# Shaping a minibinder against Aequorivita DNA topoisomerase IV

The target was a protein annotated as DNA topoisomerase IV from Aequorivita, and its sequence may represent a single domain.

Target sequence: MKHLLFFALLNSFFSITAQENCEKFKNGTFKMSDPAINFACTIIRNDSIQVEKIDGTNQQSTYRVKWTSPCEYELQMIEGNPEGVAFYKDKALKVSIISTEEDNYTYEARIDGIEFVSTQTIYKVE

The site spanned strands, loops and a helical stretch. It mixed aromatic side chains, including Phe39, Phe87 and Phe116, with the acidic Asp34, Glu52 and Glu83. The binder was a helical protein of 64 residues.

Starting binder sequence: MGDVGAALWAIVDESGSLEAAEERVRELLRDVDENGDPDDPDTRAKKRKLESILQLVQAMREAQ

Predicted starting complex, target first:
Amino acid sequence: MKHLLFFALLNSFFSITAQENCEKFKNGTFKMSDPAINFACTIIRNDSIQVEKIDGTNQQSTYRVKWTSPCEYELQMIEGNPEGVAFYKDKALKVSIISTEEDNYTYEARIDGIEFVSTQTIYKVE
Amino acid sequence: MGDVGAALWAIVDESGSLEAAEERVRELLRDVDENGDPDDPDTRAKKRKLESILQLVQAMREAQ
Repeated sequence: MKHLLFFALLNSFFSITAQENCEKFKNGTFKMSDPAINFACTIIRNDSIQVEKIDGTNQQSTYRVKWTSPCEYELQMIEGNPEGVAFYKDKALKVSIISTEEDNYTYEARIDGIEFVSTQTIYKVE
Repeated sequence: MGDVGAALWAIVDESGSLEAAEERVRELLRDVDENGDPDDPDTRAKKRKLESILQLVQAMREAQ
């Protein structure tokens, strides 16, 4: 009986506001846009492949996807611009999901050995 | 890939190489500096995005 009181106290202070649920964003169809540079694309991702299609064009790129933790994944271009495929032979774009909402997430993306950081919000549409 | 990364590949495809894309981005930045209104928030946002694209293309060229 004396030890049961500690278990009740441990459950009282869970905060969901700091916890990210990234599972629902692992697969699906997504939209990303940036009006400042007149840019929009559609992203289709499954367990191993992400296809990015630039809206309004026939340009598309294919990336290999590898999830390295619940909210972190890596991308390597395997089809698309030849200089991109060559660049990603020994590098990956490392993406960390830093916040989530019902239908979108915000990420921070980096490449090891390169002084570069990108952040943007992506919306899940399917 | 981010909006900056995907936009870079569109510029590379139009320009023919990472080297040519860097020169194109520098040209776009000069145009913003010469013809843009620096007090316009849209101009500042465009400049920040072009600067990010420039940083990325420079880093990719140096890594090759």

Each variant was made from the current lead, the best design up to that point, and compared with it. All structures and binding outcomes were computer predictions, and none was measured.

## The start of helix 1 and the face of helix 3

The first variant carried proline in place of Asp3. At the start of binder helix 1, this aspartate had touched target Asp34, Phe39 and Gln120, with a hydrogen bond to the glutamine. Predicted affinity rose, and the variant became the current lead. Proline gave up that bond but kept all three neighbors and added target Met32, while the backbone of binder Gly2 bonded to target Tyr107. Removing a negative charge beside Asp34 probably helped, and proline generally fits well in a helix's first turn.

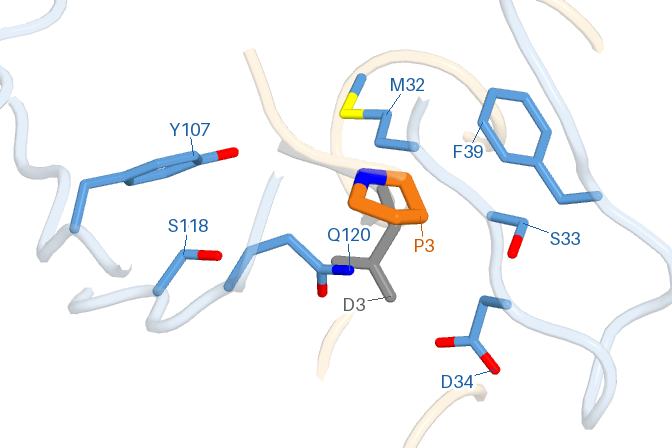
Proline (orange) in place of Asp3 (gray), with target residues including Met32, Asp34, Phe39 and Gln120 in blue. Here and below, any dashes link polar atoms that lie close in one sampled model; the text counts only contacts that most of the models share.

Next came histidine in place of Gln55, a helix 3 residue that hydrogen-bonded to the backbone of target Glu115 and lay against Phe116. The mutation was predicted to be advantageous and was carried forward. Histidine made the same contacts, so these did not explain the gain.

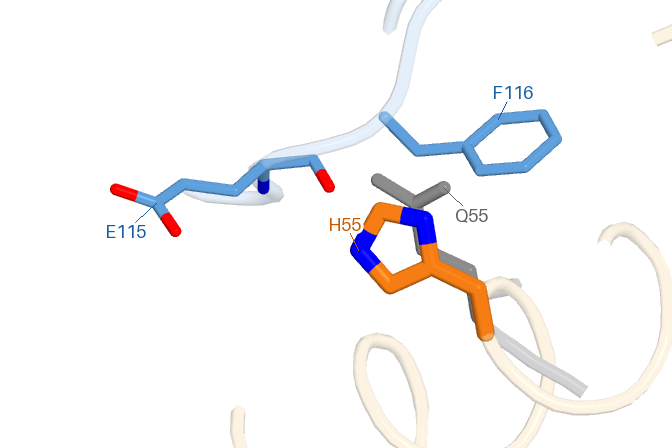
Histidine in place of Gln55, beside target Glu115 and Phe116.

Alanine in place of Lys46 shortened a helix 3 side chain that only grazed target Ala36. Predicted affinity fell sharply, and lysine stayed. Alanine lay loosely near target Asp34, Ala36 and Ile37, and the whole binder shifted, parting its Pro3 from target Asp34 and Phe39. The lysine may have helped set the binder's orientation despite its slight direct contact.

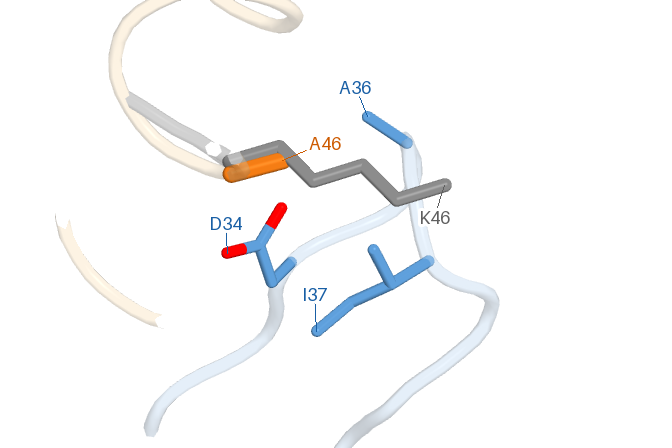
Alanine in place of Lys46 near target Asp34, Ala36 and Ile37, with the earlier binder overlaid on the new pose.

One variant combined leucine in place of Ala6, which rested on target Phe39, with glutamine in place of His55, the partner of target Glu115 and Phe116. The pair was predicted to be damaging and was dropped. Leucine reached from helix 1 to target Phe39, Cys41 and Glu52, whereas glutamine kept Phe116 but lost the bond to Glu115. This comparison could not assign the loss to either mutation.

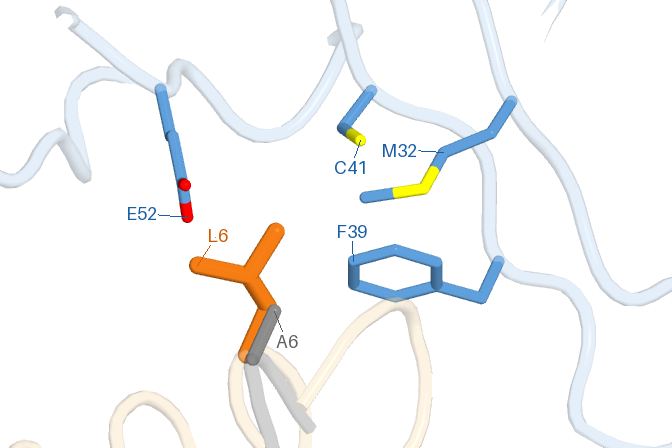
Leucine in place of Ala6, among target Met32, Phe39, Cys41 and Glu52.

Glutamine in place of His55 was also paired with isoleucine in place of Val12, a helix 1 residue that brushed target Asn81. Predicted affinity fell, leaving the current lead unchanged. Isoleucine only skimmed target Asn81 and Glu83, glutamine scarcely reached target Glu115, and binder Trp9 separated from Glu83. Looser contacts on both helices may have contributed.

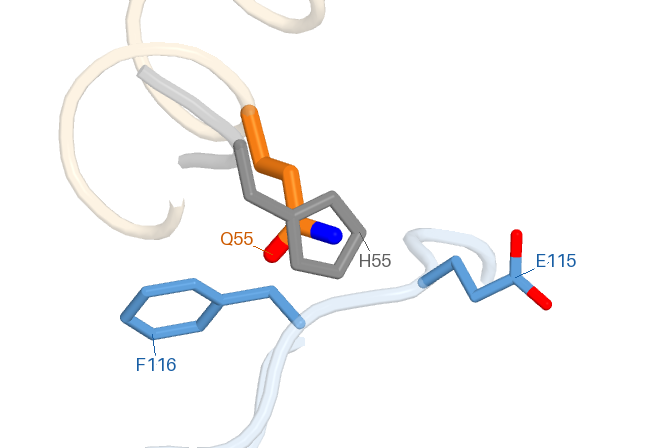
Glutamine in place of His55, beside target Glu115 and Phe116.

## The amino terminus and polar contacts along the helices

Aspartate in place of Met1 was introduced together with glutamate in place of Val4. In the current lead, both original residues touched target Phe116, and the methionine also met target Leu93 and bonded through its backbone to Ser118. Predicted affinity rose, and both mutations joined the current lead. Binder Asp1 hydrogen-bonded to target Tyr63 and Tyr88 and, through its backbone, to Glu52. Binder Glu4 retained Phe116 and bonded to Ser118, although binder Gly2 lost its bond to target Tyr107. Pairing carboxylates with hydroxyl groups was a plausible source of the shared gain.

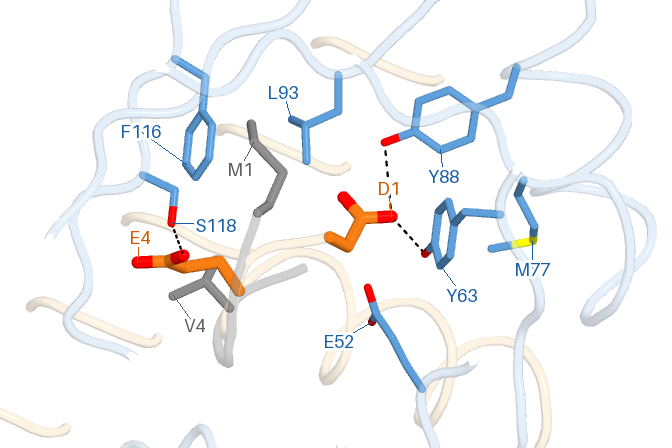
Aspartate in place of Met1 and glutamate in place of Val4, with target Glu52, Tyr63, Tyr88, Phe116 and Ser118.

On helix 3, phenylalanine was tried in place of Lys49, which touched target Ile37 and formed a salt bridge with Asp34. This was predicted to be damaging, so lysine was retained. The ring kept contact with Ile37 alone, and nonpolar packing probably could not repay the lost charge pair.

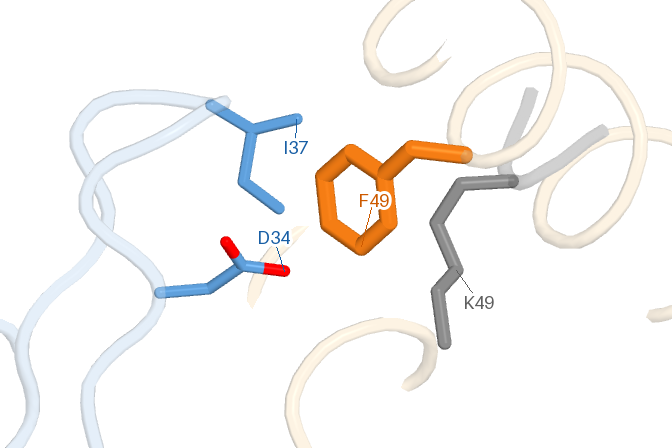
Phenylalanine in place of Lys49, near target Asp34 and Ile37.

The next variant had leucine in place of Asp13, a helix 1 residue hydrogen-bonded to target Asn81, and threonine in place of Ala45, which lightly met target Ala36 from helix 3. A steep fall in predicted affinity ruled it out. Leucine lay against target Gln59 instead of Asn81, and threonine remained peripheral. Binder Trp9 and Val12 also lost target Glu83 and Asn81, respectively. Removal of a polar anchor was a reasonable explanation, though neither mutation was tested alone.

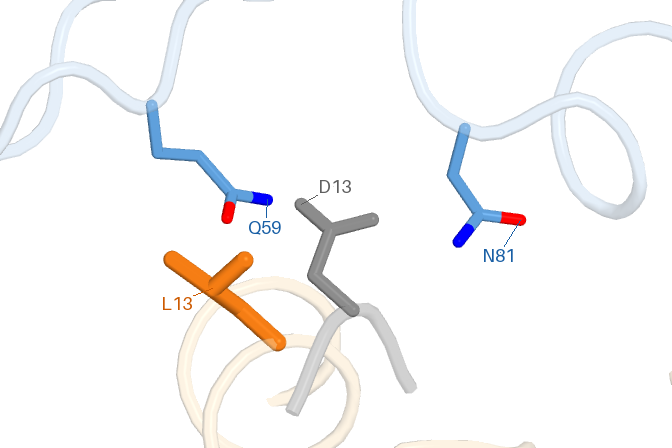
Leucine in place of Asp13, with target Gln59 and Asn81.

## The flanks of helices 1 and 3

Histidine in place of Ala7 accompanied lysine in place of Arg44. The alanine, on helix 1, had hardly reached target Ile37 and Phe39, and the arginine, on helix 3, had no lasting target contact. The pair was predicted to be tolerated but was not adopted. Histidine settled against both hydrophobic residues while lysine stayed free, so closer packing brought no evident benefit.

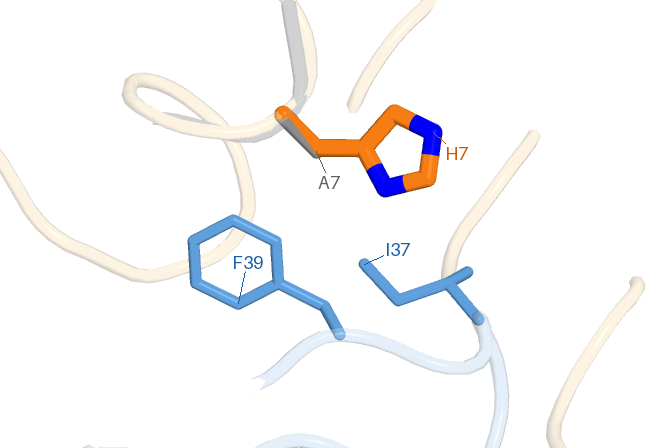
Histidine in place of Ala7, beside target Ile37 and Phe39.

A turn farther along helix 1, glutamine was put in place of Ala10, whose backbone bonded to target Gln59. Predicted affinity held about level, and alanine stayed. Glutamine leaned on target Ile54 and Gln59 without that bond, perhaps an even exchange.

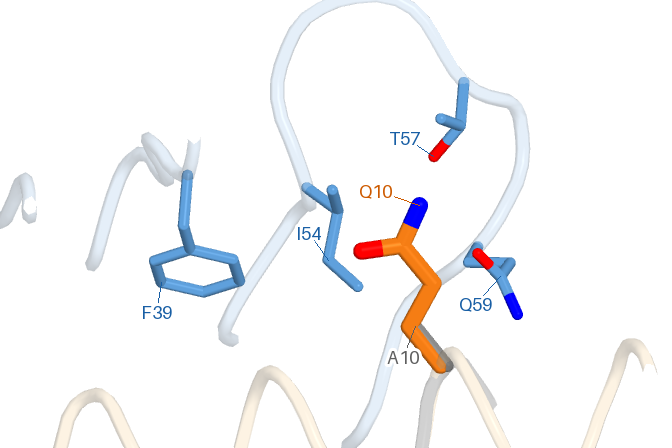
Glutamine in place of Ala10, among target Phe39, Ile54, Thr57 and Gln59.

Glutamine in place of His55 was then examined alone, removing the ring that bonded to target Glu115 and rested on Phe116. Predicted affinity was essentially unchanged, and the current lead kept histidine. Glutamine preserved the bond to the Glu115 backbone but not the packing. Histidine's earlier advantage therefore seemed to depend on the surrounding sequence.

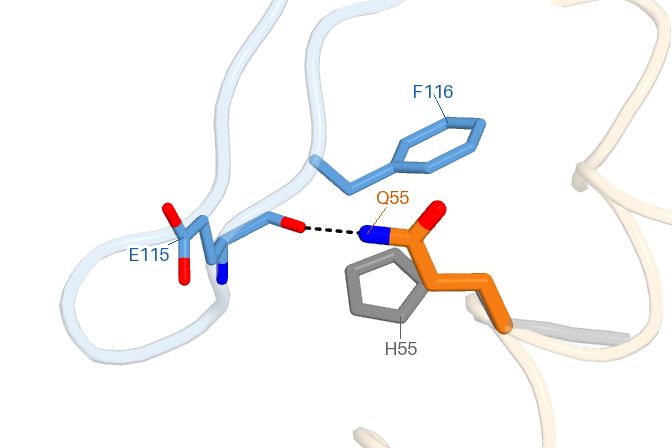
Glutamine in place of His55, with target Glu115 and Phe116.

## The target surface around Asn81 and Glu83

Valine in place of Glu4 was combined with methionine in place of Trp9. The glutamate had engaged target Phe116 and Ser118, while the helix 1 tryptophan covered target Met77, Asn81, Glu83 and Gly84. The combination was predicted to be severely damaging and was discarded. Valine touched both of its predecessor's partners but made no hydrogen bond, and methionine reached only Met77 and Asn81. Binder Asp1 also lost its bonds to both target tyrosines, suggesting that two regions had loosened together.

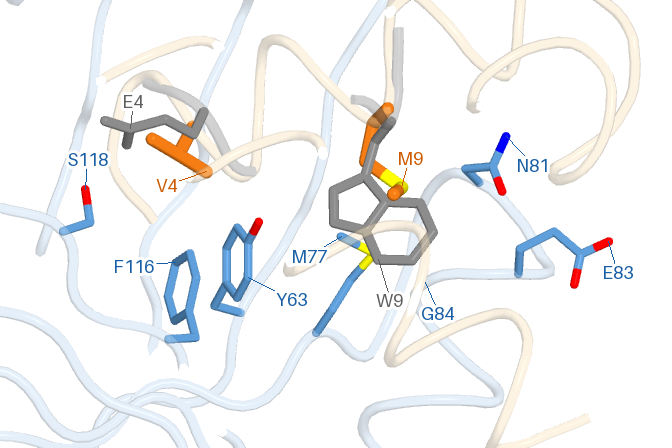
Methionine in place of Trp9 and valine in place of Glu4, with target Met77, Asn81, Glu83, Gly84, Phe116 and Ser118.

Methionine in place of Trp9 followed as a single mutation at the same patch. Predicted affinity fell, though less than with the pair, and tryptophan was kept. Methionine met target Met77, Asn81 and Gly84 but missed Glu83, which also lost its bond to binder Leu18. A slender, flexible chain probably covered this surface less well than the broad indole ring. The milder loss also implied that binder Glu4 contributed, at least when tryptophan was absent.

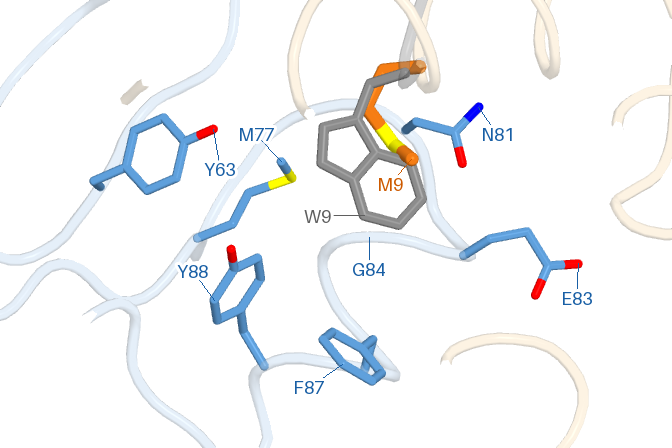
Methionine in place of Trp9, with target residues including Met77, Asn81, Glu83 and Gly84.

On helix 2, tyrosine was placed at the position of Leu18, which lay against target Glu83 and bonded to it through the binder backbone. Predicted affinity fell a long way, and the variant was set aside. Tyrosine still touched Glu83, but the bond disappeared, as did the contact between binder Trp9 and Glu83. The larger ring may have disturbed the local fit, and new contacts elsewhere did not compensate.

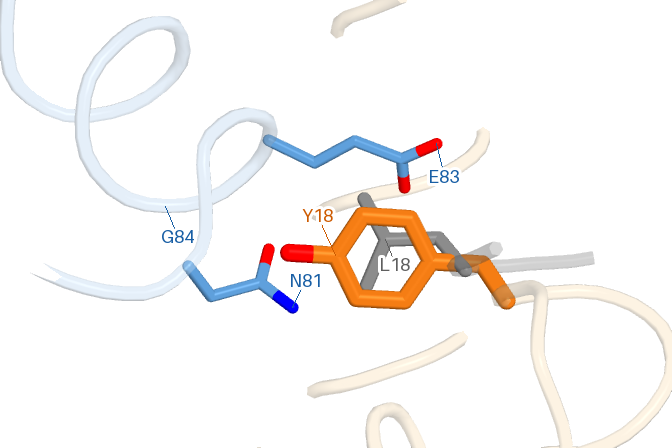
Tyrosine in place of Leu18, near target Asn81, Glu83 and Gly84.

## The target's hydrophobic patches

Leucine in place of Ala6, the small residue on target Phe39, was now tested by itself. It was predicted to be tolerated, and the current lead stood. Leucine again reached target Phe39, Cys41 and Glu52, so the site apparently had room for more bulk without rewarding it.

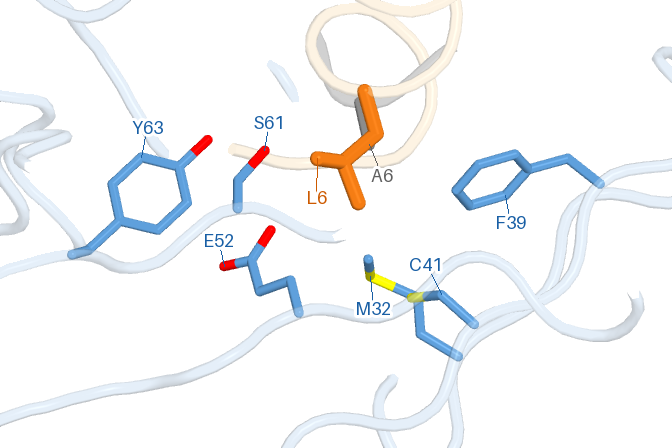
Leucine in place of Ala6, with target residues including Phe39, Cys41, Glu52 and Tyr63.

Helix 3 then received asparagine in place of Ser52, which grazed target Phe116, and leucine in place of Met60, which rested on target Phe87. Together they were predicted to be highly damaging, and neither was kept. Asparagine met Phe116 and bonded to the backbone of target Val117, while leucine retained Phe87. However, binder Asp1 lost its bond to target Glu52, and binder Trp9 and Val12 parted from target Glu83 and Asn81. These distant losses may have outweighed the gains, but the responsible mutation could not be identified.

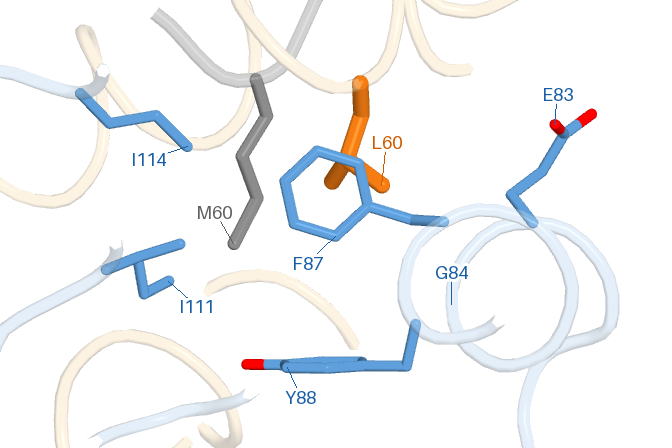
Leucine in place of Met60, with target residues including Phe87, Ile111 and Ile114.

Histidine in place of Ala7 returned as a single mutation, where alanine made only glancing contact with target Ile37 and Phe39. Predicted affinity hardly moved, and alanine remained. The ring again lay against both residues, its packing perhaps offset by the cost of shielding polar atoms from water.

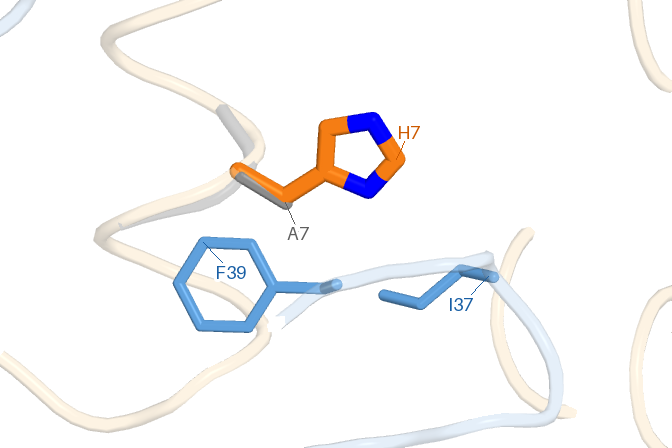
Histidine in place of Ala7, with target Ile37 and Phe39.

Another variant carried tyrosine in place of Glu4, the partner of target Phe116 and Ser118, and glutamate in place of Leu50, a helix 3 residue against target Ile37. Predicted affinity fell heavily, and the pair was rejected. Tyrosine touched Ser118 without a hydrogen bond and left Phe116, while the new glutamate scarcely reached Ile37. Either the lost bond or a charge facing a hydrophobic side chain could have contributed.

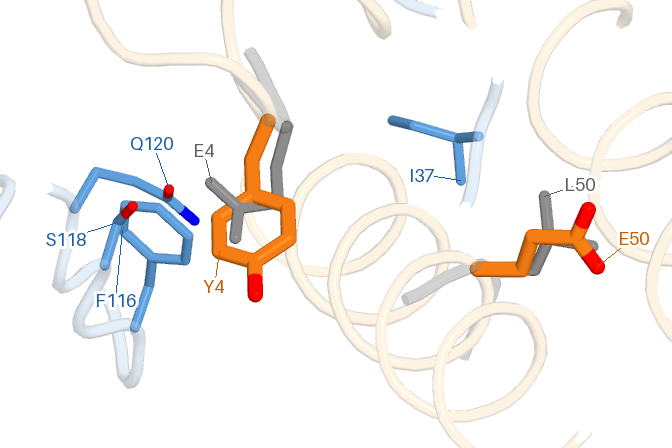
Tyrosine in place of Glu4 and glutamate in place of Leu50, with target Ile37, Phe116, Ser118 and Gln120.

## The interface as a whole

The best design overall carried aspartate in place of Met1, proline in place of Asp3, glutamate in place of Val4 and histidine in place of Gln55. Its predicted affinity was far above that of the starting binder, and its interface was modelled with confidence.

Final binder sequence: DGPEGAALWAIVDESGSLEAAEERVRELLRDVDENGDPDDPDTRAKKRKLESILHLVQAMREAQ

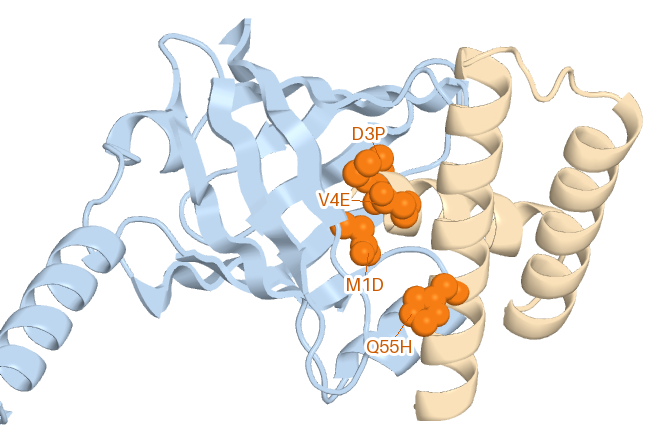
The final complex, with the target pale blue, the binder pale orange and side chains that differ from the start as orange spheres.

At the binder's amino terminus, the predictions favored acidic hydrogen-bond acceptors at positions 1 and 4, facing the hydroxyls of target Tyr63, Tyr88 and Ser118. Near target Asp34, they preferred uncharged proline to aspartate at binder position 3, and a salt-bridging lysine at 49. The target surface around Asn81 and Glu83 was best served by the binder's broad Trp9, polar Asp13 and aliphatic Leu18, although the evidence for Asp13 came from a double mutation.

On binder helix 3, the favored design kept Lys46 and set nonpolar Leu50, Leu56 and Met60 against target Ile37, Phe116 and Phe87, though those three were not tested individually. Binder position 55 suited a side chain able to bond to the target backbone, with histidine matching or exceeding glutamine. The larger residues tried at binder positions 6, 7 and 10 were tolerated singly but added nothing. Above all, the predictions argued against trimming binder Lys46 or Trp9, enlarging Leu18, breaking the salt bridge, or gaining contacts elsewhere at the expense of those around target Asn81 and Glu83.